The target was BolA-like protein 3 from Heterotrichida, or possibly a single domain of it. Its site comprised strand residues K31 to D36 and K48, helical residues including E15, L16, I19 and K23, and loops near the N-terminus and flanking the K31 strand.

Target sequence: MALRIFRLVRSFSIELRVIEKIKKNLDDNAKIDVVDLSGGCGAMLQIKVSSDKFKGLTVVQQHRLVNKCIEGEDLHGFRLETSSLS

Starting nanobody (VHH): QVQLVESGGGLVQAGASLRLSCAASGSISISDIIVMGWYRQAPGKQRELVAAIELNTGATNYADSVKGRFTISRDRAKNMVYLQMNSLKPEDTAVYYCNFLSVSPNRVIYSWGQGTQVTVSS

Both chains are numbered sequentially, without an antibody scheme. All structures and binding effects here were model predictions, and experiments might show otherwise.

Initially, the binder's CDR3 lay along the target strand, with N106, V108 and Y110 making backbone hydrogen bonds to target D36, V34 and I32, respectively. Each trial mutated the best design so far, called the reference.

Trial 1 made R107K in CDR3, and the computed result was much weaker binding. Binder R107 had formed a salt bridge with target D33 and rested against target V35, whereas the variant could not be placed with confidence. Lysine kept the charge, so arginine's reach or its flat guanidinium group probably mattered.

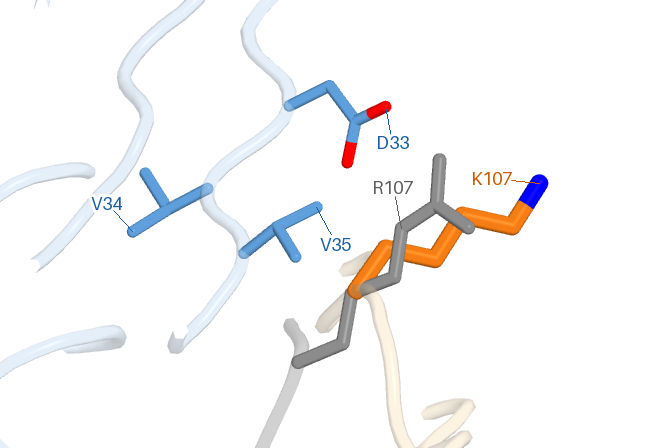
R107K beside target D33, V34 and V35, with the old side chain gray, the new one orange and target residues blue. Here and below, any dashes link polar atoms that lie close in one sampled model; the discussion ignores those that don't recur across predictions.

In trial 2, I33D in CDR1 seemed to raise the predicted affinity, and it became the reference. The isoleucine had made no consistent contact, and the aspartate only grazed target S11. Framework W112 gained hydrogen bonds to the backbone of target N29 and A30, while binder L49 left target M1. An acid may have suited the target's arginine-rich N-terminal stretch, although no salt bridge appeared.

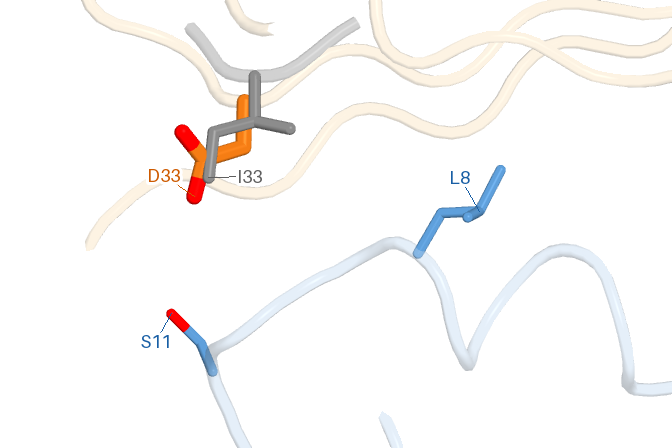
I33D with target L8 and S11.

Trial 3, V35I in CDR1, was expected to leave the complex about as stable, and it was not kept. The larger side chain traded target L8 for F6, and binder W112 shifted its hydrogen bonding from the backbone of target N29 and A30 to that of D28. One hydrophobic contact apparently substituted for another.

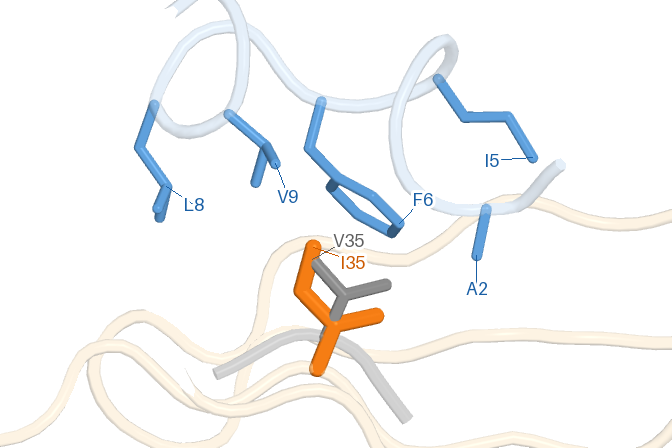
V35I among target I5, F6, L8 and V9.

With V108N in CDR3, trial 4 was predicted to bind far less avidly than the reference. The valine had nestled against target E15, L16 and I19, and no reliable pose emerged without it. A polar amide was probably costly to bury in this largely nonpolar spot.

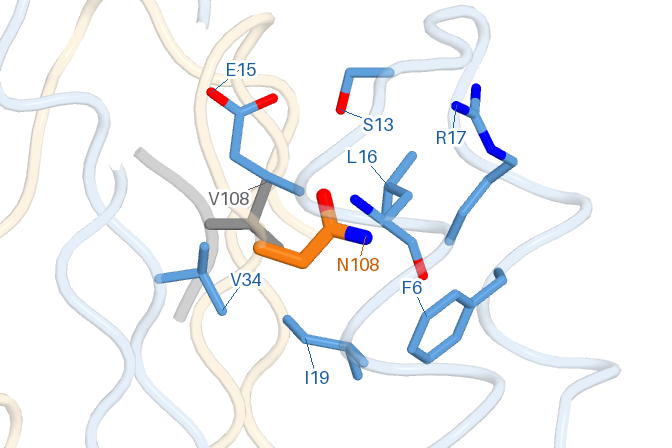
V108N overlaid on the earlier pose, near target E15, L16, I19 and V34.

The binder bearing T60I/Y110H, trial 5, greatly underperformed the reference in the prediction. In CDR2, T60 had only brushed target L8, whereas CDR3's Y110 had lain against target F6, I19 and K23. The variant had no dependable placement. Losing the larger ring was a plausible cause, but the two mutations were not separated.

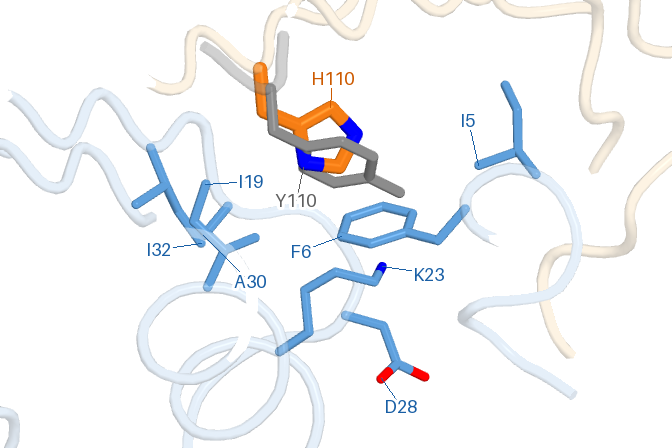
Y110H overlaid on the earlier pose, near target F6, I19, K23 and I32.

For trial 6, I109Y in CDR3, the calculation gave weaker binding. The isoleucine had lightly touched target I32 and D33. Tyrosine pressed more closely on that aspartate, while binder W112 exchanged a backbone partner, target N29, for D28. The bulky ring may have nudged the paired strands out of their preferred fit.

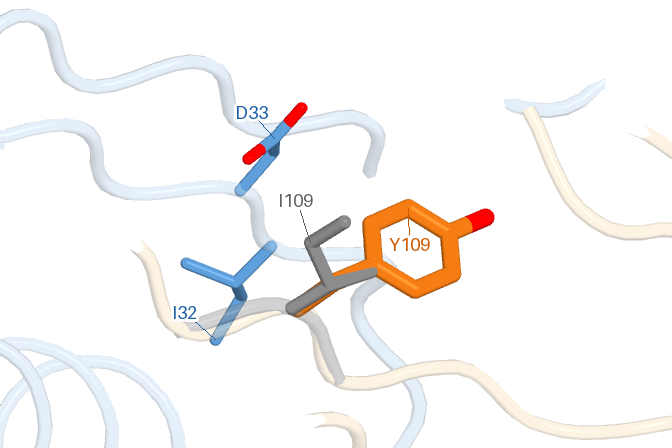
I109Y with target I32 and D33.

Trial 7 combined N106R/S111T in CDR3 and appeared to leave the modelled affinity higher, so both were carried forward. Binder residue 106 kept its backbone hydrogen bond to target D36, and residue 111 still just reached target K31. These unchanged contacts neither explained the gain nor showed which mutation produced it.

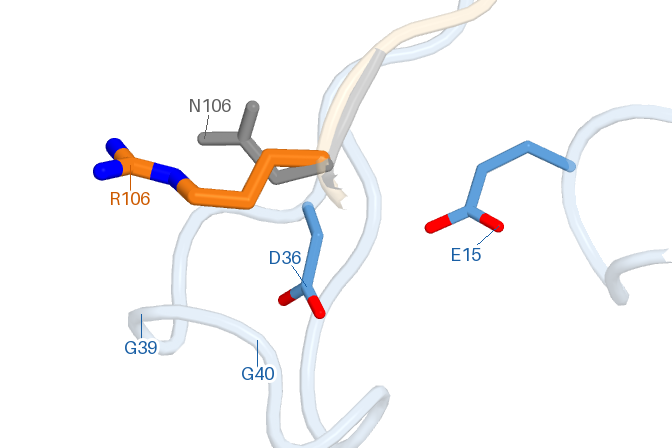
N106R near target E15, D36, G39 and G40.

Y110D, in trial 8, was expected to weaken the complex severely. The tyrosine had covered target F6, I19, K23 and I32 and hydrogen-bonded to K23, and the variant's position was uncertain. Aspartate could in principle pair with that lysine, but it presumably could not replace a broad aromatic surface.

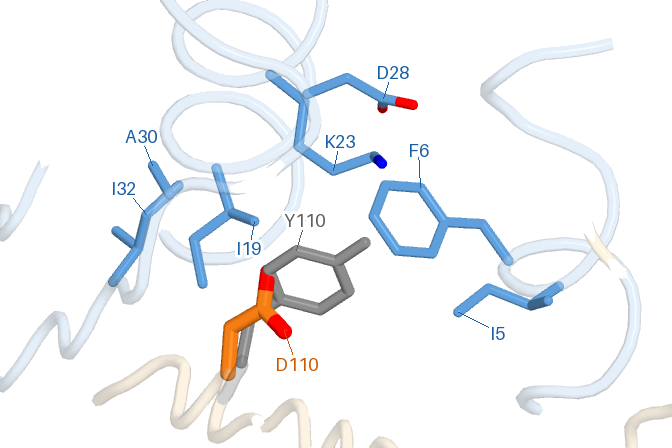
Y110D overlaid on the earlier pose, near target F6, I19, K23 and I32.

In trial 9, the binder with N61L/P105K was predicted to hold the target much less tightly than the reference. CDR2's N61 had hydrogen-bonded to target R4, including its backbone, and CDR3's P105 had skimmed target E15. No convincing pose remained. Leucine lacked the hydrogen-bonding amide and lysine lacked proline's rigidity, so either could have been responsible.

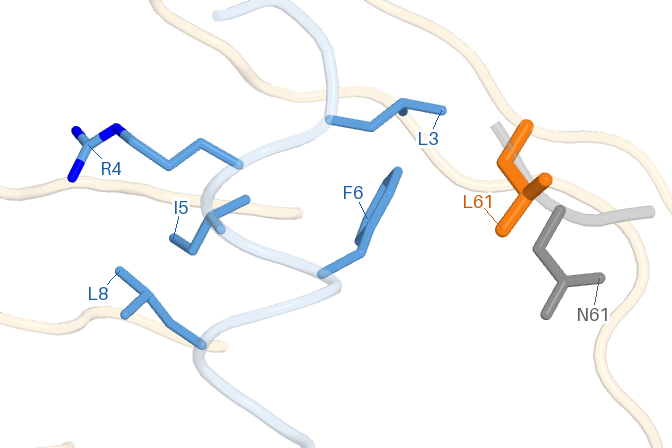
N61L near target L3, R4, I5 and F6.

Trial 10's binder, bearing R106K, fell short of the reference in computed binding. The backbone bond to target D36 survived, the lysine met target G39, and binder Y110 picked up target I5. The contacts did not account for the decline, but positive charge alone was evidently not enough here.

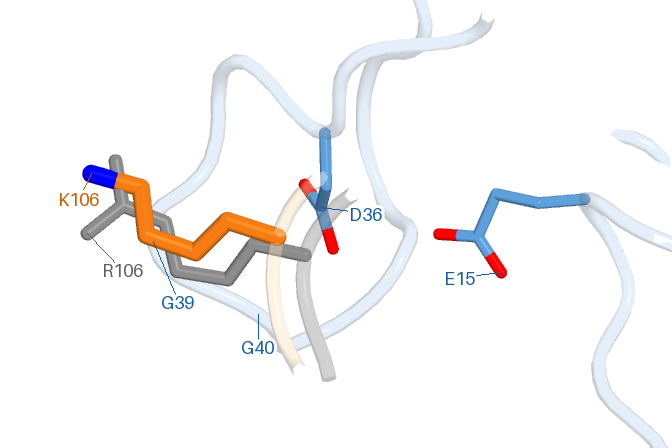
R106K near target E15, D36, G39 and G40.

Trial 11 introduced T111K, for which far weaker binding was computed. The threonine had sat at the edge of target K31, and the variant found no trustworthy pose. Repulsion between the lysines may have contributed, as may the loss of threonine's small, hydroxyl-bearing side chain.

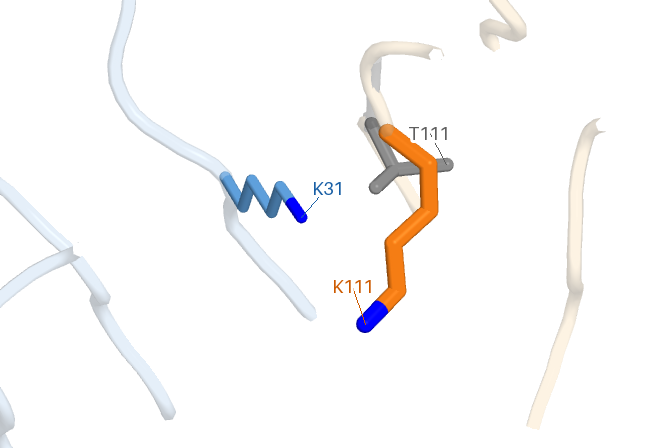
T111K overlaid on the earlier pose, beside target K31.

A59Y/R106P, trial 12, seemed to lower the predicted affinity sharply. In CDR2, alanine's faint contact with target L8 gave way to a tyrosine with no lasting partner. The proline lay against target D36 and retained the backbone bond, but the pose shifted and binder D33 settled against target L8. Either added bulk or a constrained backbone could have caused this.

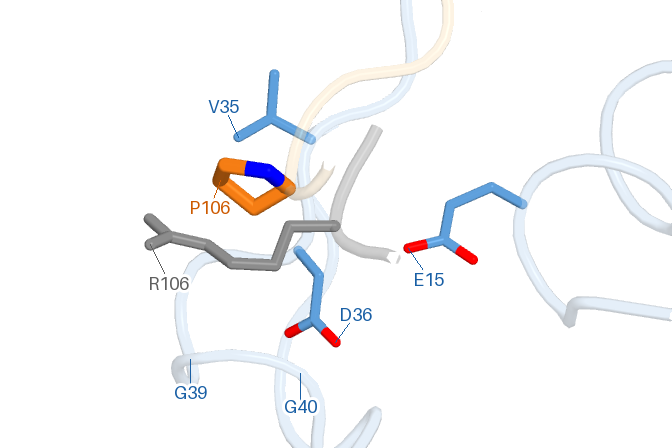
R106P near target E15, V35, D36 and G39.

Trial 13 made V108A, which was expected to strengthen the complex and became the reference. Alanine kept the contact with target E15 and the backbone bond to V34, but gave up L16 and I19. Binder V103 now reached target L16, and binder Y110 hydrogen-bonded to the backbone of target D28. A smaller nonpolar residue probably let the loop settle better, without the polar burden of asparagine.

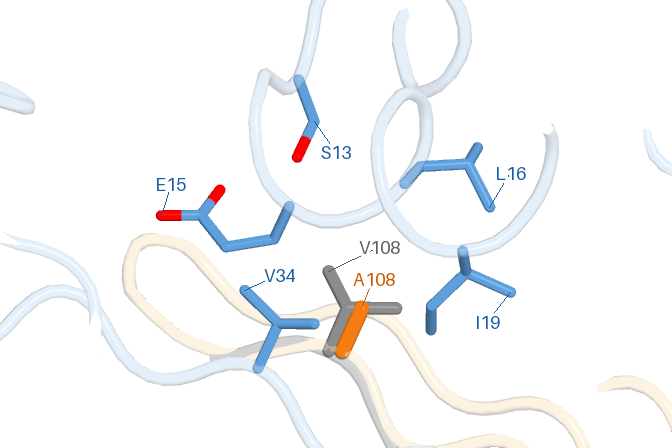
V108A with target E15, L16, I19 and V34.

The reversion R106N, trial 14, was predicted to bind about as avidly as the reference, which kept its arginine. Asparagine lost a contact with target G39 but preserved the backbone bond to D36. Arginine therefore looked dispensable, hinting that S111T had driven trial 7, although the background had since changed.

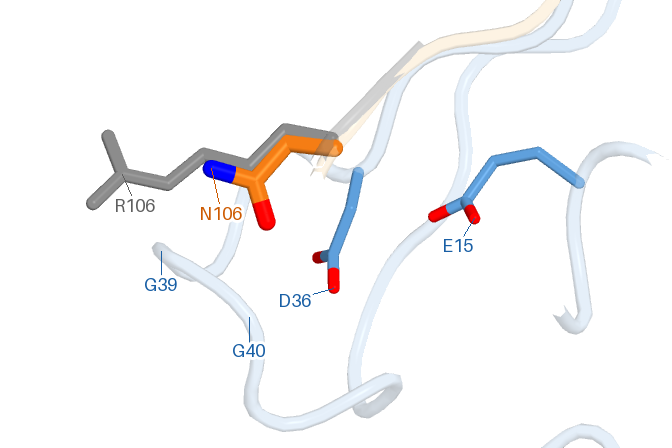
R106N near target E15, D36, G39 and G40.

In trial 15, the binder bearing I53V in CDR2 performed much like the reference in the model and was not adopted. Shortening the side chain removed only a marginal contact with target I5, which apparently contributed little.

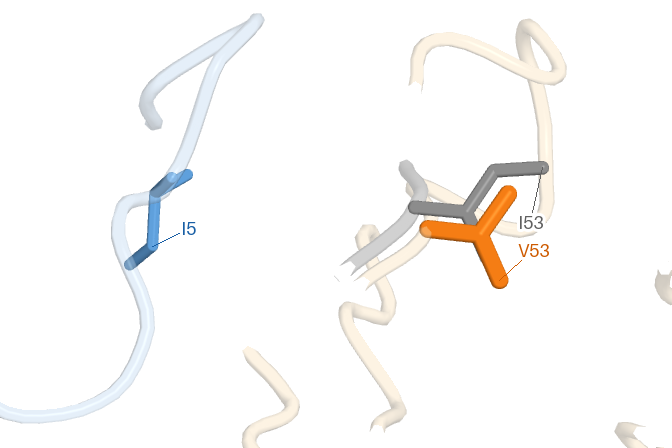
I53V with target I5.

For I109F/T111E, trial 16, the computed binding was weaker. Phenylalanine leaned on target D33, replacing light contacts with I19, I32 and D33, and glutamate formed a salt bridge with target K31. Binder Y110 traded its bond to the backbone of target D28 for one to K23. The result echoed I109Y, but the glutamate's own effect could not be isolated.

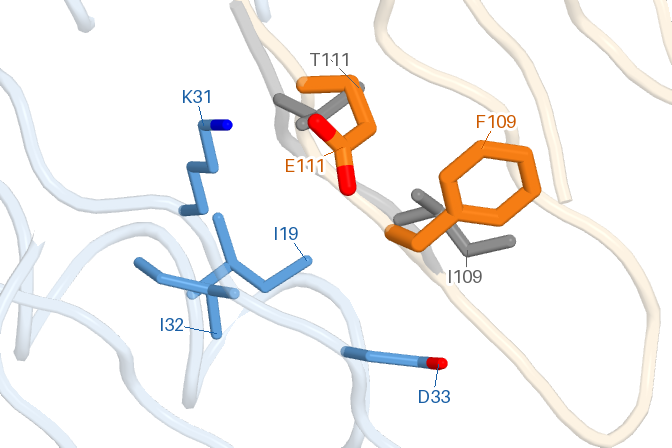
I109F/T111E with target I19, K31, I32 and D33.

Trial 17, T111V, appeared to leave the predicted affinity much lower. Valine sat more firmly against target K31, binder I109 closed on target D33, and binder W112 gained a bond to the backbone of target D28. These additions did not explain the loss. Since valine closely matches threonine in shape, the missing hydroxyl may have mattered.

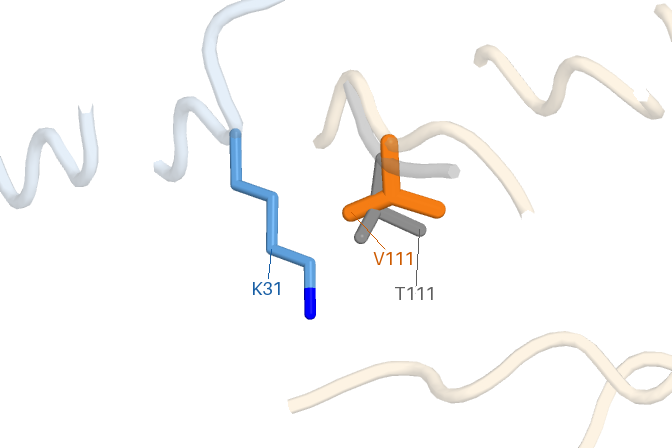
T111V beside target K31.

The best design came from trial 13 and carried I33D/N106R/V108A/S111T. It was predicted to bind far better than the starting nanobody, with a confidently modelled interface.

Final sequence: QVQLVESGGGLVQAGASLRLSCAASGSISISDDIVMGWYRQAPGKQRELVAAIELNTGATNYADSVKGRFTISRDRAKNMVYLQMNSLKPEDTAVYYCNFLSVSPRRAIYTWGQGTQVTVSS

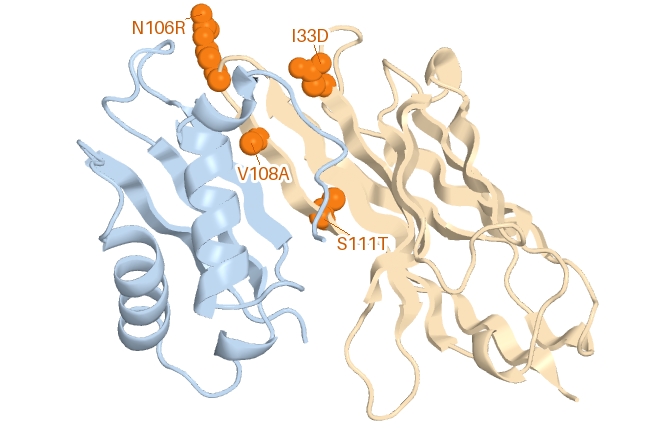
The final complex, with the target pale blue, the binder pale orange and the side chains differing from the start as orange spheres.

Overall, the predictions favored a CDR3 paired with the target strand through the backbone of binder residues 106, 108 and 110. The preferred side chains were arginine at 107 for target D33, a small nonpolar residue at 108, and tyrosine at 110 over target I19, K23 and I32. Isoleucine at 109 and threonine at 111 fared best, while 106 accepted arginine or asparagine. Around this core, binder D33 lay against target L8 and R10, binder L101 and V103 covered target L16, and binder W112 bonded to the backbone of target N29 and A30.

The predictions disfavored lysine at binder positions 106, 107 and 111, asparagine at 108, aromatic rings at 109, aspartate at 110 and valine at 111. Extra contacts, even a salt bridge, did not reliably improve modelled binding.